# Changing a minibinder against a DUF1847 domain-containing protein

The starting design is a 78-residue helical minibinder that lays its third helix across a DUF1847 domain-containing protein. All structures and binding outcomes here are computed, not measured in the lab.

Target: MESEEKKIADAAAIYGYSREDLSTMEQARDAMRANEDRIAEIRAWAHNAGIKKIGIAHCAGLAKEATLVQELLSSEFDTLLAGCKVGRIKLDDLLNDGSQTLACNPIGQVKMLEKWGSQLNIVVGLCLGHDMIFNSHSHVPTTTLIVKDRKFKHNPMQALAQKQEL

Starting design: SSPEDERRIREIVELFRRITGSSARDPELARLLRDAFKDNEGKPELERRYNLMIYIEMISPDLSDEDLEALARIFLGQ

Folding the sequences together gives this model.
Amino acid sequence: MESEEKKIADAAAIYGYSREDLSTMEQARDAMRANEDRIAEIRAWAHNAGIKKIGIAHCAGLAKEATLVQELLSSEFDTLLAGCKVGRIKLDDLLNDGSQTLACNPIGQVKMLEKWGSQLNIVVGLCLGHDMIFNSHSHVPTTTLIVKDRKFKHNPMQALAQKQEL
Amino acid sequence: SSPEDERRIREIVELFRRITGSSARDPELARLLRDAFKDNEGKPELERRYNLMIYIEMISPDLSDEDLEALARIFLGQ
Repeated sequence: MESEEKKIADAAAIYGYSREDLSTMEQARDAMRANEDRIAEIRAWAHNAGIKKIGIAHCAGLAKEATLVQELLSSEFDTLLAGCKVGRIKLDDLLNDGSQTLACNPIGQVKMLEKWGSQLNIVVGLCLGHDMIFNSHSHVPTTTLIVKDRKFKHNPMQALAQKQEL
Repeated sequence: SSPEDERRIREIVELFRRITGSSARDPELARLLRDAFKDNEGKPELERRYNLMIYIEMISPDLSDEDLEALARIFLGQ
């Protein structure tokens, strides 16, 4: 005779949810802030999750914004900024293009944050493709705060609004 | 860590202090460097250099390329 608790656990597993996934969802529900911004929600989620170390991965062009995010979180959490040129690797080593240009290095950003012991990673304006690589290699909870959109100053909702005007 | 590793650690910490003007991070840097020597034992030079740069940038992300190169040369024994 199955208990109701076992039937509920079996249903979540059938849908493909791990216990860790369900914990993430419960903490997100508890962190919901109807009249506050996403930074407040992230702070509440991290607090409720018992997180002490928050990593912030950013592009060079958003260093000021990433620093502000760090400042807003540092009263409660240990934080580390991981800039996109970390490790100082050459683009030529990756793409064989003959240049002396430093590569954006999303894998290096993950490596730095993992070595430091990050428990939550916040993505701040990584370029297209680099955010894909970062997200696919990060093994801790990872959330995007800012999406890079140079034309609309990182507000892609504005792009949609402009298209509706046409 | 070996006596040679400890000598290089002291040299890196001293140079880092001169570059940054501060000894405040000396214990943290020394700890990271001991881990770096241990973790990179036997690895190719390119990998050891890369990992060192990541460790230093964790402590001081604003170092110039020239300063990072100088610290890396000591770590690599060059």

The binder's Ile54 and Met58 rest against Met112 on a target helix, while its Asp39 and Tyr55 hold nearby Lys115. Binder Tyr50, Met53 and Glu57 meet a target loop around Gly87. That loop's Arg88 forms salt bridges with binder Glu57 and Asp65.

Each mutant is built on the best design so far, called the baseline.

## p.Ile56Val

Is binding preserved in the p.Ile56Val mutant?

Result: Predicted binding is preserved and improved, making this the baseline.

Neither side chain at this helix 3 position keeps contact with the target. Binder Met53 loses its contact with target Gly87, which does not explain the gain.

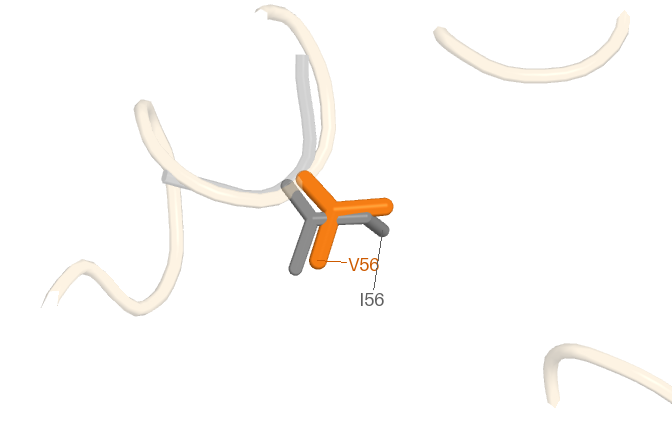
The p.Ile56Val change, old side chain gray and new orange, with no target residue (otherwise blue) near enough to draw. Each close-up shows one of several predicted models, with close polar atoms joined by dashes; only those that persist from model to model count as bonds in the text.

## p.Asp39Met/p.Ile54Leu

If the binder carried p.Asp39Met/p.Ile54Leu, would binding get stronger?

Result: No, it is predicted to weaken sharply.

The mutant cannot be placed reliably on the target. Methionine cannot keep Asp39's salt bridge to target Lys115, and leucine's different branching may fit poorly against target Val86 and Met112. Either change could be responsible.

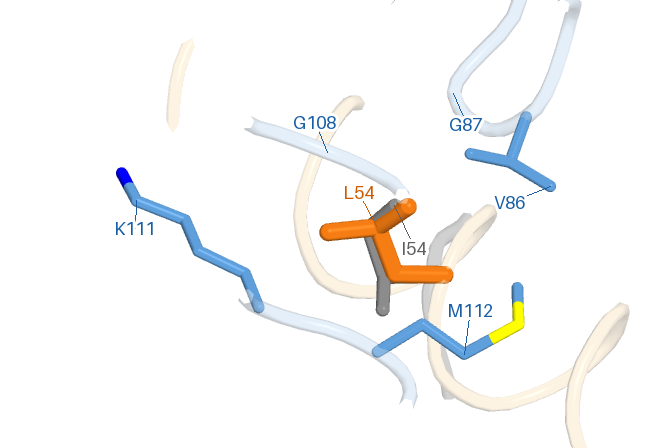
The p.Ile54Leu change beside target Val86, Gly87, Gly108, Lys111 and Met112.

## p.Leu63Asp/p.Asp65Tyr

Does the p.Leu63Asp/p.Asp65Tyr mutant lose affinity?

Result: Yes, predicted affinity falls.

Binder position 63 loses its backbone hydrogen bond to target Arg88, and Tyr65 merely leans on that arginine where Asp65 paired with its charge. Binder Leu68 also lets go of it, so a looser hold on Arg88 is a plausible cause.

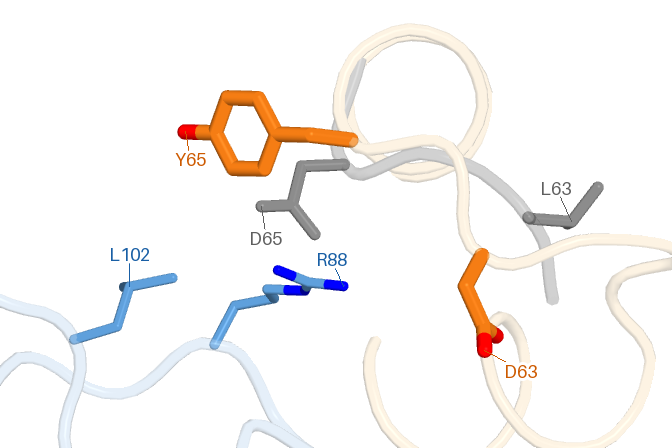
The p.Leu63Asp/p.Asp65Tyr changes near target Arg88 and Leu102, with the old binder laid onto the new pose.

## p.Met58Lys

Would you expect p.Met58Lys to help the binder engage?

Result: No, it is expected to hinder engagement severely.

Met58 nestles among target Met112, Lys115 and Trp116, and with lysine no dependable complex emerges. A positive charge probably suits neither this greasy patch nor the neighboring Lys115.

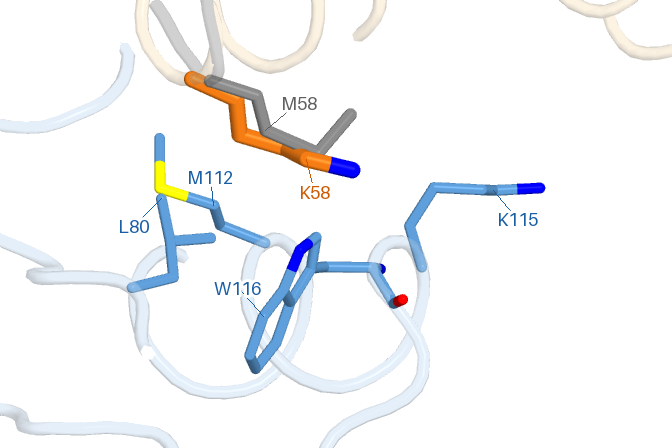
The p.Met58Lys mutant laid onto the earlier pose, with target Leu80, Met112, Lys115 and Trp116.

## p.Met58Asn

Were the binder to carry p.Met58Asn, how would it fare?

Result: Likely far worse than the baseline.

Again the binder's placement is uncertain. Asparagine is neutral but short and polar, suggesting that losing methionine's hydrophobic contact is costly even without an added charge.

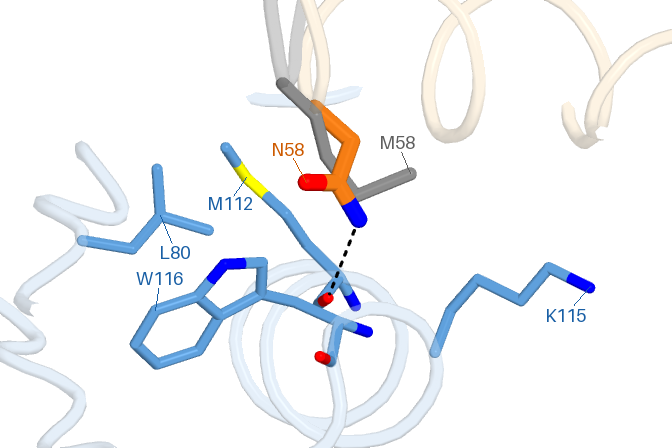
The p.Met58Asn change among target Leu80, Met112, Lys115 and Trp116.

## p.Glu57Ile/p.Met58Glu

Is binding preserved with p.Glu57Ile/p.Met58Glu?

Result: No, predicted binding is greatly reduced.

No convincing bound arrangement appears. Isoleucine cannot reproduce Glu57's salt bridge to target Arg88 or its hydrogen bond to the Gly87 backbone, while Glu58 brings charge to the hydrophobic patch. Both may contribute.

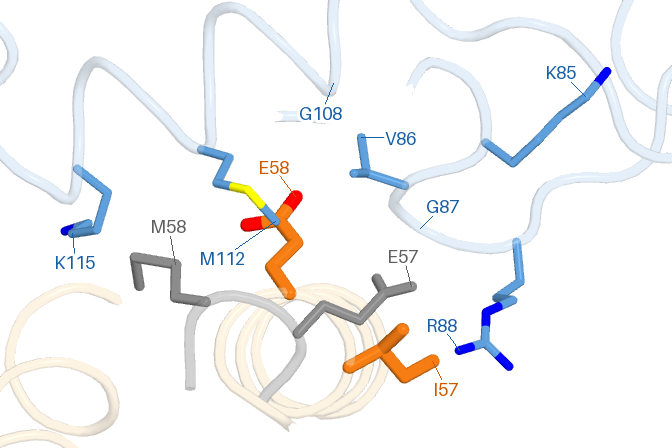
The p.Glu57Ile/p.Met58Glu mutant laid onto the earlier pose, near target Val86, Gly87, Arg88, Met112 and Lys115.

## p.Tyr55Pro

If the binder carried p.Tyr55Pro, would it bind more strongly?

Result: No, modelled binding weakens drastically.

Tyr55 lies against target Lys115 and hydrogen-bonds to it, whereas the mutant has no trustworthy fit. Proline removes that side chain and lacks the backbone NH a helix relies on, so it may also distort helix 3.

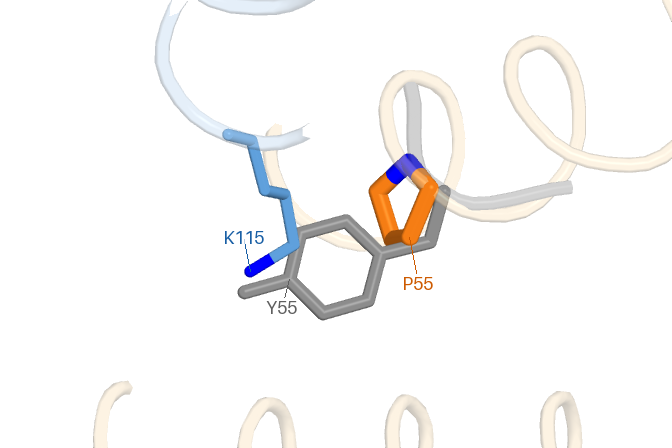
The p.Tyr55Pro change beside target Lys115.

## p.Glu57Arg/p.Met58Trp

Does the p.Glu57Arg/p.Met58Trp mutant lose affinity?

Result: Yes, the predicted loss is large.

The complex is too uncertain to read contacts from. Arg57 would face target Arg88 with a like charge, and tryptophan may be too bulky for Met58's place, but the two effects cannot be separated.

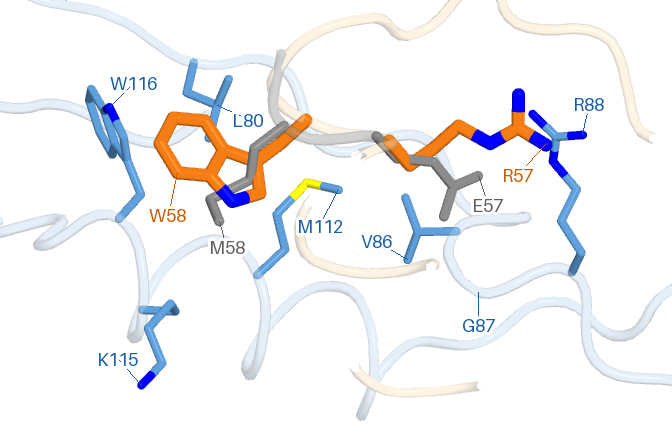
The p.Glu57Arg/p.Met58Trp mutant laid onto the earlier pose, near target Val86, Arg88, Met112, Lys115 and Trp116.

## p.Leu63Tyr

Would you expect p.Leu63Tyr to help engagement?

Result: No, it is predicted to hinder it.

The binder loop loses its backbone hydrogen bond to target Arg88, and binder Tyr50 parts from target Lys111. Both also happen in the Asp63 mutant, hinting that leucine helps position the loop's backbone.

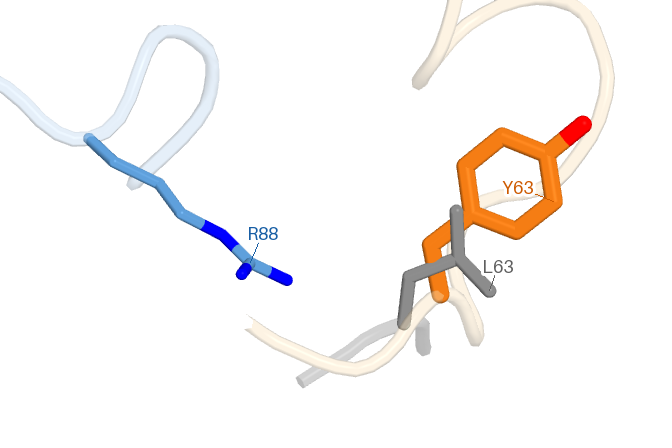
The p.Leu63Tyr change next to target Arg88.

## p.Asn51Met

Were the binder to carry p.Asn51Met, how would it compare?

Result: Likely on par with the baseline, which stays.

Asn51's hydrogen bond to target Lys111 disappears, and methionine finds no lasting partner. The bond may matter little, or binder Met53's renewed contact with target Gly87 may compensate.

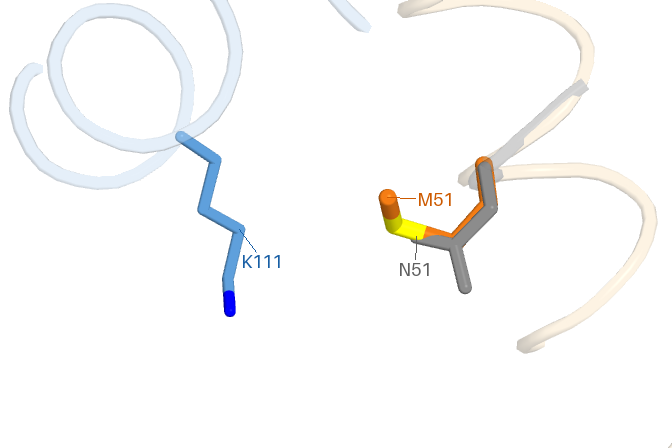
The p.Asn51Met change beside target Lys111.

## p.Met53Tyr

Is binding preserved in the p.Met53Tyr mutant?

Result: Preserved and improved, by prediction, so Tyr53 joins Val56 in the baseline.

In the outgoing baseline, Met53 touches only target Arg88. Tyrosine covers both Gly87 and Arg88, probably because a flat ring lies well against the backbone that glycine leaves exposed.

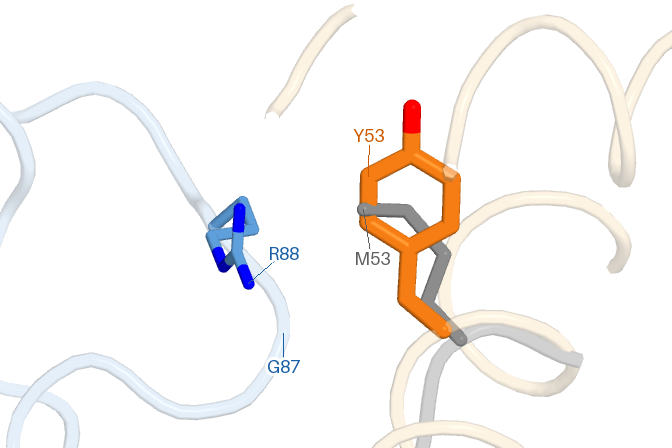
The p.Met53Tyr change with target Gly87 and Arg88.

## p.Tyr50Phe

If the binder carried p.Tyr50Phe, would binding strengthen?

Result: No, it is predicted to weaken instead.

Phenylalanine keeps the ring's contacts with target Gly87, Ile89 and Lys111 and adds Gly108, but has no hydroxyl to bond with Asn105. Binder Asn51 also loses its hydrogen bond to target Lys111. Extra packing apparently cannot repay these polar losses.

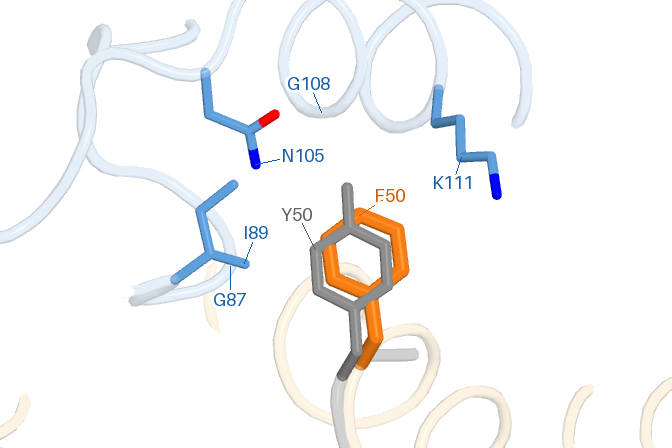
The p.Tyr50Phe change among target Gly87, Ile89, Asn105, Gly108 and Lys111.

## p.Asp35Glu/p.Tyr50Phe

Does the p.Asp35Glu/p.Tyr50Phe mutant lose affinity?

Result: Yes, computed affinity drops.

In this baseline, binder Asp35 forms a salt bridge with target Lys115, which the longer glutamate does not keep. Phe50 again misses target Asn105. Since that change hurts by itself, Glu35's share is unclear.

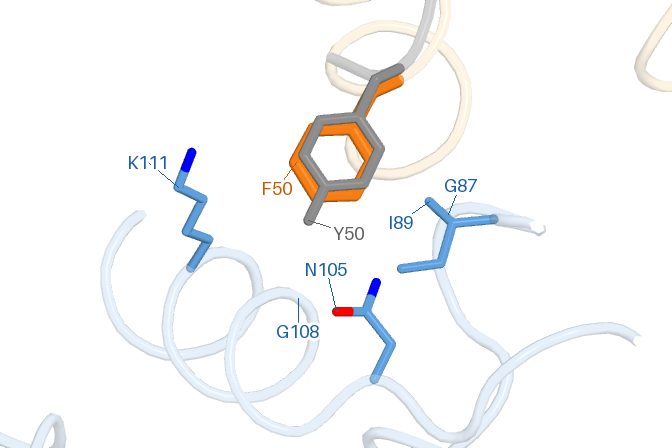
The double mutant's p.Tyr50Phe change with target Gly87, Ile89, Asn105, Gly108 and Lys111.

## p.Met58Leu

Would you expect p.Met58Leu to help the binder engage?

Result: No, predicted engagement is about the same, and Met58 stays.

Leucine keeps methionine's contacts with target Met112 and Lys115 and adds Leu80 and Trp116, though binder Asp39 loses its salt bridge. Set beside lysine and asparagine, this suggests that the patch favors a medium-sized hydrophobic side chain.

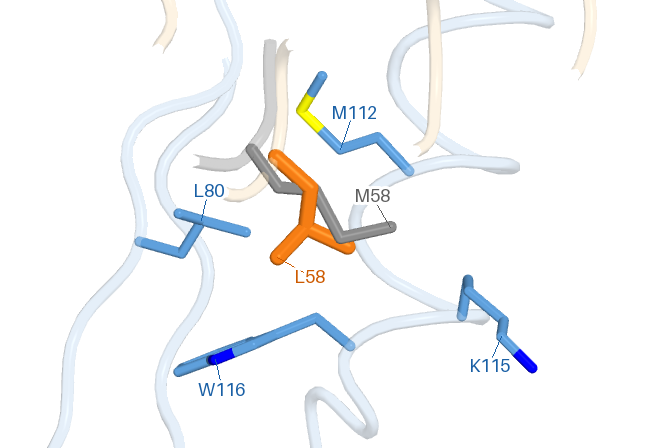
The p.Met58Leu change among target Leu80, Met112, Lys115 and Trp116.

## p.Glu11Arg/p.Asn40Ser

Were the binder to carry p.Glu11Arg/p.Asn40Ser, how would it fare?

Result: Likely better than the baseline, and both changes are kept.

These positions, in helices 1 and 2, have no persistent target contact before or after. Binder Asp35 loses its salt bridge to target Lys115, so the contacts leave the gain unexplained.

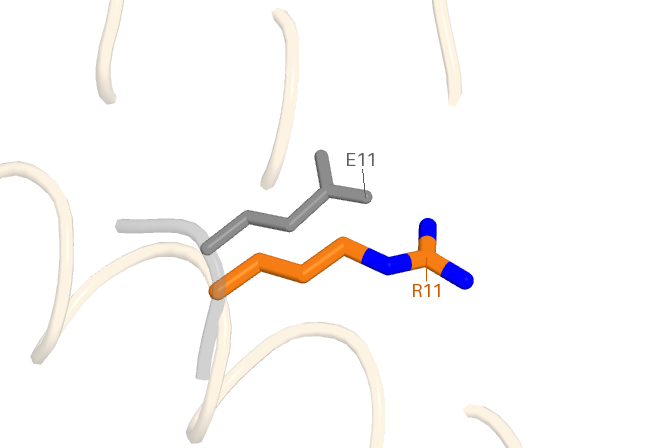
The p.Glu11Arg change, with no target residue close enough to draw.

## What this target wants from a binder

The best design carries p.Glu11Arg/p.Asn40Ser/p.Met53Tyr/p.Ile56Val. It is predicted to bind far better than the start, with a confidently modelled interface.

Final design: SSPEDERRIRRIVELFRRITGSSARDPELARLLRDAFKDSEGKPELERRYNLYIYVEMISPDLSDEDLEALARIFLGQ

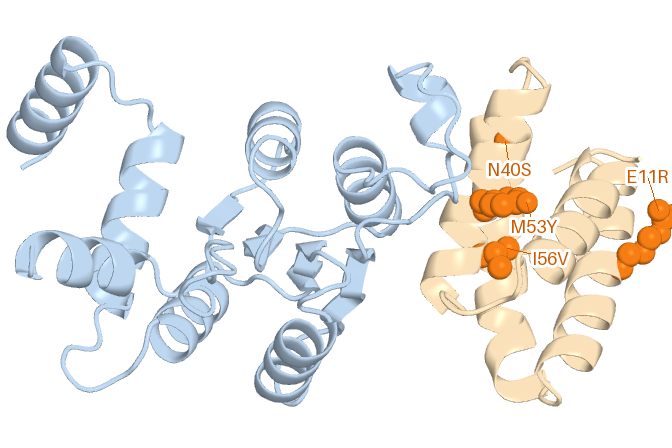
The final complex, target pale blue and binder pale orange, with side chains that differ from the start as orange spheres.

Along the target loop, the predictions favor two binder tyrosines: Tyr53 over Gly87 and Arg88, and Tyr50 hydrogen-bonding to Asn105. They also favor surrounding target Arg88 with the binder's acidic Glu57 and Asp65, Leu68 and the backbone of Leu63.

At the target helix, they favor methionine or leucine at binder position 58. The best design also keeps Ile54 against target Met112, and Asp39 and Tyr55 against target Lys115. Changes away from the interface can help too, for reasons the contacts do not reveal.

The predictions argue against polar or charged residues at binder position 58, proline at 55, removing Tyr50's hydroxyl, and disturbing the contacts around target Arg88.